Target, ATP synthase F1 subunit epsilon from unclassified Elusimicrobiota: MNNTVLLEIISPDKVFFSGQVRSIICPSEDGALGVLPGHCPLIAHLKPGKLQVTDSGGKKEEFSIRGGFLQVDPHHVTIYTIPS

Starting design, a 90-residue minibinder: SSPFERILEKFDESEEPNNPFKSERAAEEFIRWLKNAAKERGAEAEVVKEIERDGKVVGYKVAVVYRDENGEERVRKIVLPFIPAGEQQQ

This is the structural model for those sequences.
């Protein structure tokens, strides 16, 4: 329960991921950006690259994106991807 | 609801924004992305208002016209706030 946040990875056409995660590492325009539970609210532009996600059990997953946006809210993190 | 509608639901039309884009450029890129997504689905997204505070633009109100799952035409307005130049963290 502690130290997780809900992550959704979504495009206008489909939801690629939805689940509780411990951390997310994103390819922001300003360099790699780590998001942990409790991260302050922001919306940032993401460049093409890899998302690294650590789930609630500590398992790591990677998602390749062609760019997009990161939205951090108190209880939700949303990544908007550009459709292929 | 469709993934497109779910994206729109993550924003509201309150002019008191609770989660700004890091910059005007980031908000403009999101608007471009949204317009392309709308166009691909036979919908439209247009900036209808600039939100001002202290004489500076700090956000955009966007109207999105789309069809819901019943085929009914809907209009949803969302506000896309941003941190104005000179207040951004580099």
């Amino acid at each position: 329960m502690n130290n997780t946040v809900l992550l959704e990875i979504i495009s206008p056409d489909k939801v690629f991921f939805s689940g509780q995660v411990r951390s997310i590492i994103c390819p922001s325009e300003d360099g790699a950006l780590g998001v942990l539970p409790g991260h302050c609210p922001l919306i940032a532009h993401l460049k093409p690259g890899k998302l690294q996600v650590t789930d609630s059990g500590g398992k790591k997953e990677e998602f390749s994106i062609r760019g997009g946006f990161l939205q951090v809210d108190p209880h939700h993190v949303t990544i908007y991807t550009i459709p292929s | 609801s469709s993934p497109f509608e779910r994206i729109l639901e993550k924003f509201d039309e309150s002019e008191e924004p609770n989660n700004p884009f890091k910059s005007e450029r980031a908000a403009e890129e999101f608007i471009r992305w949204l317009k392309n997504a709308a166009k691909e689905r036979g919908a439209e997204a247009e900036v209808v208002k600039e939100i001002e505070r202290d004489g500076k633009v700090v956000g955009y109100k966007v109207a999105v016209v789309y069809r819901d799952e019943n085929g009914e035409e809907r209009v949803r307005k969302i506000v896309l706030p941003f941190i104005p130049a000179g207040e951004q963290q580099q």

The site consists mostly of target strands, which display I10, L42, I43, F69 and Y80, along with loop residues such as P12 and I82. Target E8, D13 and D73 add negative charge. The binder meets this surface with helix 1 (including I7 and F11), a loop (including N19 to K22) and helix 2 (including F30, W33 and A37).

Every structure and binding outcome here is computed, and nothing has been measured. Each trial mutates the parent, meaning the best design so far.

## Trial 1: F30->L

Carrying F30->L, the binder is predicted to bind far worse than the parent. Binder F30, in helix 2, rests against target F69 and Y80, and with leucine the model finds no reliable complex. Leucine is still hydrophobic, so the size or flat face of the ring probably matters beside these two aromatics.

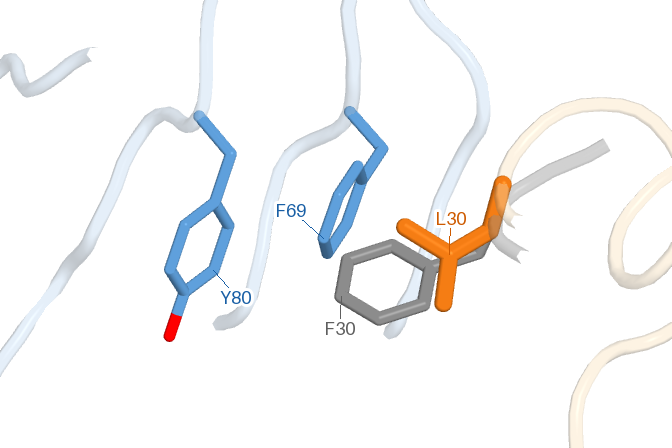
F30->L beside target F69 and Y80, with the old side chain gray, the new one orange and target residues blue. These views use one predicted model apiece and draw its polar contacts as dashes; some don't hold up in repeat predictions, and the text doesn't count them.

## Trial 2: I7->V

Next is I7->V, which greatly hurts predicted binding. From helix 1, binder I7 reaches target I10, S11, P12 and Y80. Valine is just one carbon smaller, yet the variant cannot be placed with confidence. This suggests a close fit that needs the full reach of isoleucine.

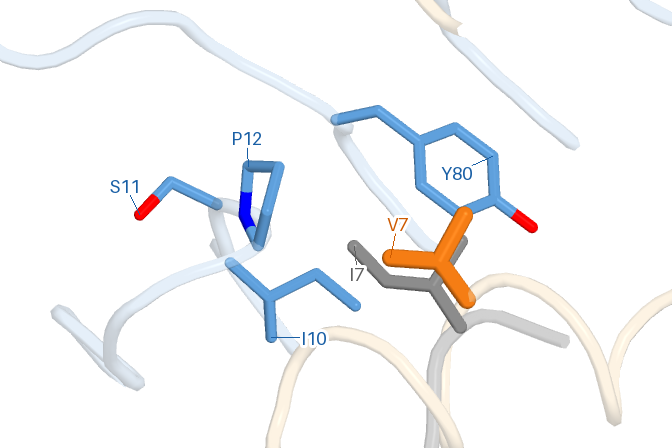
I7->V with target I10, S11, P12 and Y80.

## Trial 3: F11->Y

Against the parent, F11->Y is predicted to leave a poorer binder. Binder F11, in helix 1, lies against target Q71 and Y80. Tyrosine hydrogen-bonds to target Q71 and touches I43, but leaves Y80. Nearby, binder K10 switches its salt bridge from target E8 to D73, binder P3 loses target I10, and binder I7 loses target P12. Accommodating the hydroxyl seems to cost more in packing than the hydrogen bond returns.

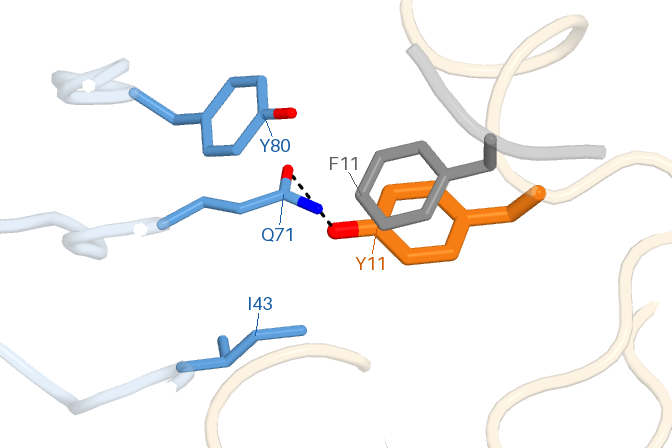
F11->Y with target I43, Q71 and Y80.

## Trial 4: A37->I

For the A37->I variant, modelled binding deteriorates. Both side chains touch target P12 from helix 2, but with isoleucine, binder F11 and F30 lose target Y80 and binder P3 loses target I10. The branched side chain may act as a wedge, disturbing packing elsewhere.

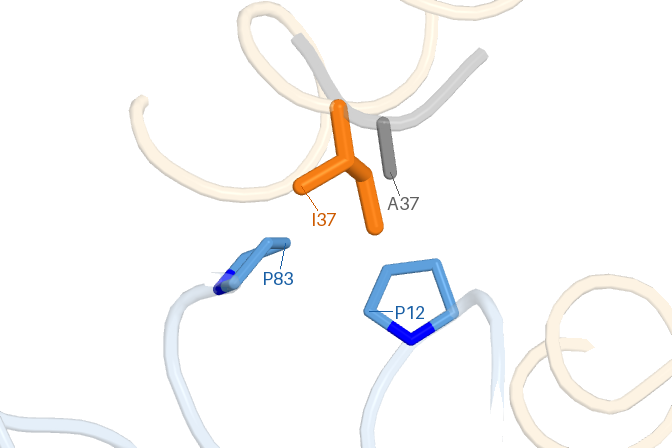
A37->I with target P12 and P83.

## Trial 5: A37->R

The A37->R variant, set against the parent, is computed to be a far weaker binder. Where alanine sat against target P12, the long, charged arginine yields no dependable bound structure. Together with the isoleucine result, this points to limited room at binder position 37.

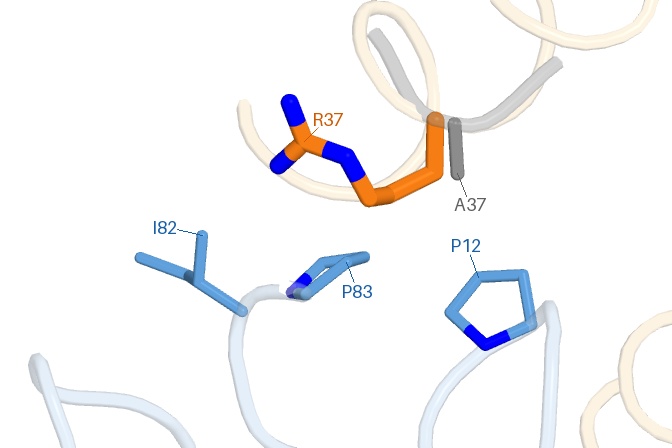
A37->R with target P12, I82 and P83.

## Trial 6: I7->Q/N18->H

Carrying I7->Q/N18->H, the binder is expected to bind far worse than the parent, and its placement becomes uncertain. Binder I7 occupies the patch around target I10, P12 and Y80, whereas binder N18, in the loop, only grazes target P41. A polar amide in that largely nonpolar patch is the likelier cause, although the two mutations are not tested separately.

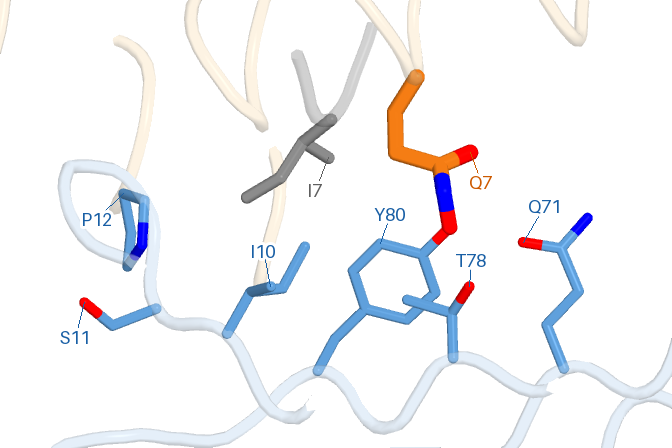
I7->Q with target I10, S11, P12, Q71, T78 and Y80.

## Trial 7: F21->I

The next mutation, F21->I, sharply reduces predicted binding. Binder F21, in the loop, leans on target I43, and the isoleucine variant has no trustworthy docked arrangement. That contact alone hardly explains so large a loss. The ring may also help hold the loop in shape.

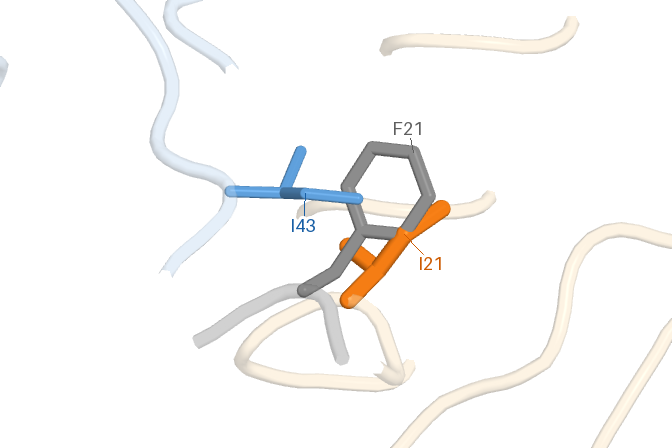
F21->I with target I43.

## Trial 8: W33->V

Against the parent, W33->V is predicted to leave a much poorer binder. Binder W33, in helix 2, spans target P12, F69, Y80 and I82 and hydrogen-bonds to the backbone of target T81. Valine can neither cover that area nor donate a side-chain hydrogen bond, which plausibly explains why no convincing complex emerges.

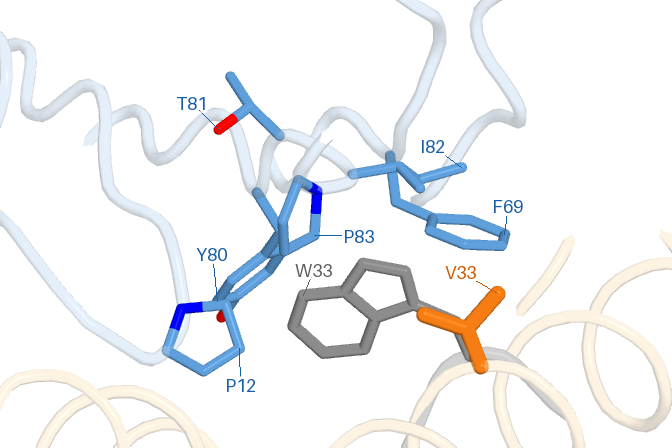
W33->V with target P12, F69, Y80, T81, I82 and P83.

## Trial 9: R41->Q

For the R41->Q variant, predicted binding stays about the same. Binder R41, in helix 2, forms a salt bridge with target D13, while glutamine settles against target P12. Binder P20 and K22 also lose their backbone hydrogen bonds to target I43, with no evident net cost. The salt bridge appears dispensable here. The starting design remains the parent.

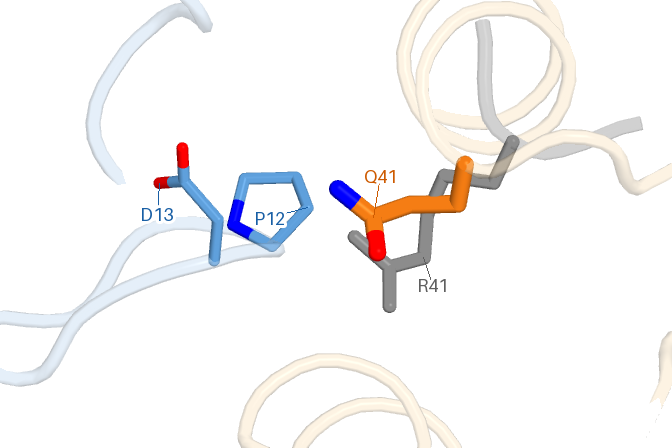
R41->Q with target P12 and D13.

## Trial 10: K22->E

The K22->E variant, set against the parent, is modelled as a stronger binder. This loop position keeps its backbone hydrogen bond with target I43 and its contact with target A44. Glutamate gives up the salt bridge to target D30, even placing a like charge near it, but gains a hydrogen bond to the backbone of target H45. A carboxylate is a good acceptor for a backbone NH, and that bond may outweigh the repulsion. K22->E is carried forward.

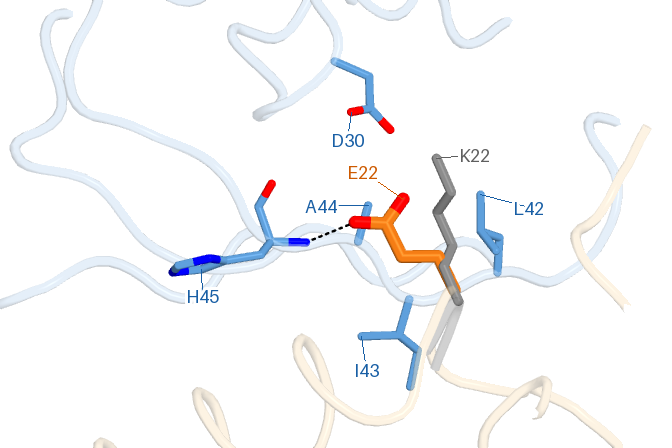
K22->E with target D30, L42, I43, A44 and H45.

## Trial 11: E29->L

Carrying E29->L, the binder is predicted to bind better than the new parent. Binder position 29, in helix 2, touches target H45 and F69 both before and after, so no new partner accounts for the gain. Leucine may suit these rings because it can be buried without stripping water from a charge. E29->L joins K22->E in the parent.

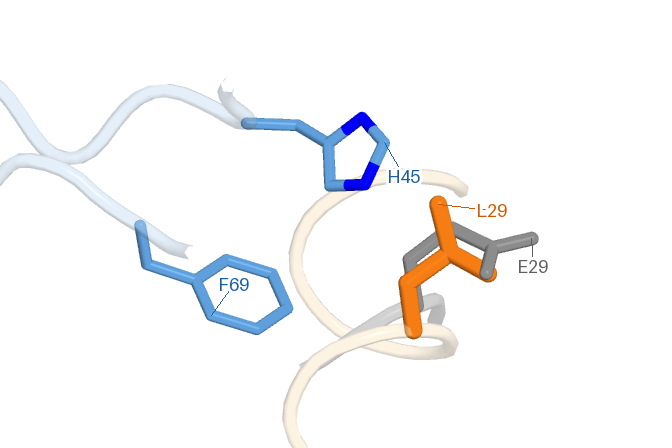
E29->L with target H45 and F69.

## Trial 12: F30->L/A37->L

Next comes F30->L/A37->L, which severely hurts computed binding. In the parent, binder F30 meets target F69 and Y80, and binder A37 meets target P12. The variant cannot be docked reliably. F30->L was damaging alone, as were other large residues at position 37, so both mutations may contribute.

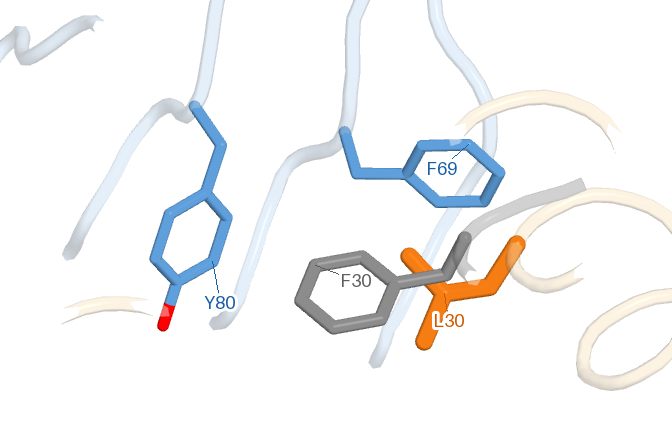
F30->L with target F69 and Y80.

## Trial 13: K10->R/N19->T

Against the parent, K10->R/N19->T is predicted to give a better binder. In helix 1, binder K10 pairs with target E8 and lies against T78 and Y80; arginine instead pairs with target D73 and hydrogen-bonds to T78. In the loop, binder N19 hydrogen-bonds to the backbone of target L42 and V72; threonine instead bonds to target D73 and adds L42 to its packing against P41 and I43. Binder I7 loses target S11.

Both new side chains engage target D73, which may underlie the gain, but neither can be credited alone. Both are carried forward.

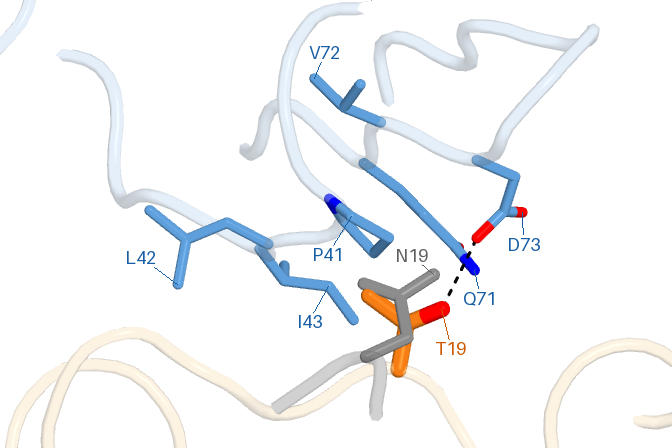
N19->T with target P41, L42, I43, Q71, V72 and D73.

## Trial 14: L29->E/K56->E

For the L29->E/K56->E variant, expected binding is essentially unchanged. The restored glutamate still touches target H45 and F69, and binder position 56, in strand 2, has no lasting target contact in either form. The contacts do not explain why undoing E29->L costs nothing here. K56->E might compensate, or leucine might matter less in this parent, which is retained.

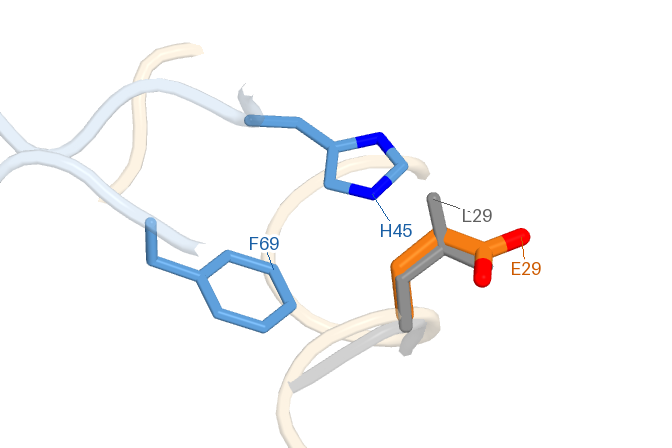
L29->E with target H45 and F69.

## Trial 15: A26->Q/R41->N

The A26->Q/R41->N variant, set against the parent, is predicted to be a far weaker binder. Both positions lie in helix 2. Binder A26 only brushes target H45 and F69, whereas glutamine presses against H45. Binder N41 lacks the arginine's salt bridge to target D13 and scarcely reaches P12. Elsewhere, binder P20 loses its backbone bond to target I43, binder E22 loses target L42, and binder P3 loses target P12.

Since R41->Q shed the same salt bridge harmlessly, crowding at position 26 is a reasonable suspect, though an effect specific to asparagine cannot be excluded.

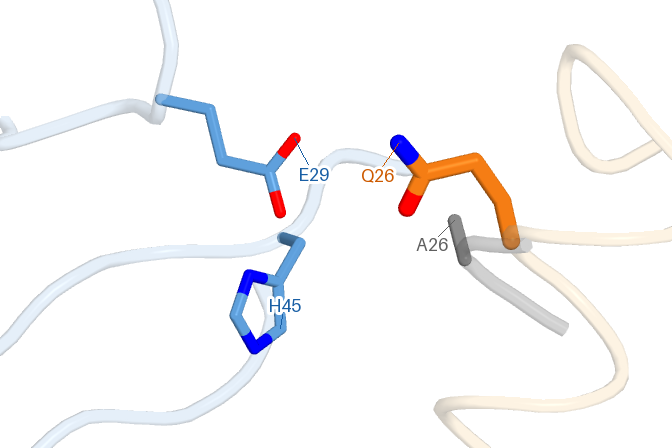
A26->Q with target E29 and H45.

## Trial 16: R6->N

Carrying R6->N, the binder is expected to bind much like the parent. Binder R6, in helix 1, forms a salt bridge with target E8, while the shorter asparagine makes no persistent contact. Binder P3 also loses target P12, and binder F11 loses target Q71. The ion pair may add little because water competes for both charges. The mutation is not kept.

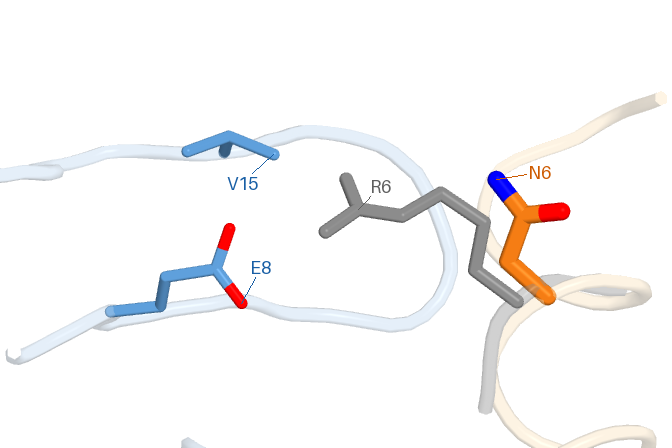
R6->N with target E8 and V15.

## Resulting design

The best design carries K10->R/N19->T/K22->E/E29->L. It is predicted to bind far better than the starting design, and its interface is modelled with confidence.

Final sequence: SSPFERILERFDESEEPNTPFESERAAELFIRWLKNAAKERGAEAEVVKEIERDGKVVGYKVAVVYRDENGEERVRKIVLPFIPAGEQQQ

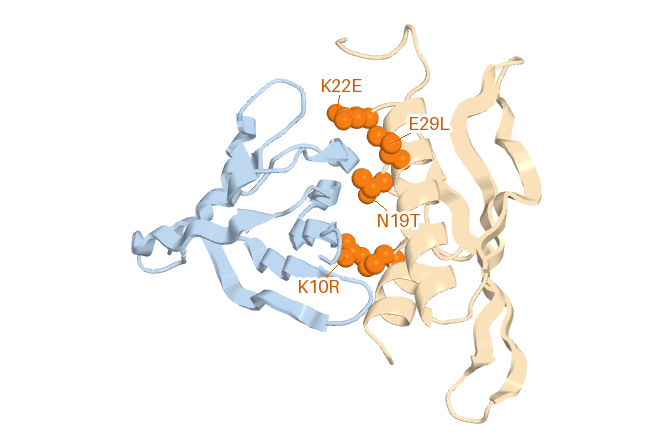
The final complex, with the target pale blue, the binder pale orange and side chains that differ from the start as orange spheres.

## What the target wants

The predictions favor a closely fitted hydrophobic core over target I10, P12, F69 and Y80. On the binder, that means isoleucine at 7, phenylalanine at 11 and 30, tryptophan at 33 and a small alanine at 37. Leucine at 29 suits target H45 and F69, though its advantage may depend on context.

Along target P41 to H45, they favor a binder loop that keeps F21 and offers a glutamate at 22 to the target backbone. Binder R10 and T19 are favored as a pair around target D73. The salt bridges from binder R6 and R41 each appear replaceable.

The changes to avoid are shrinking the core side chains or binder F21, adding polar groups at binder 7 or 11, and adding bulk at 37 and possibly 26.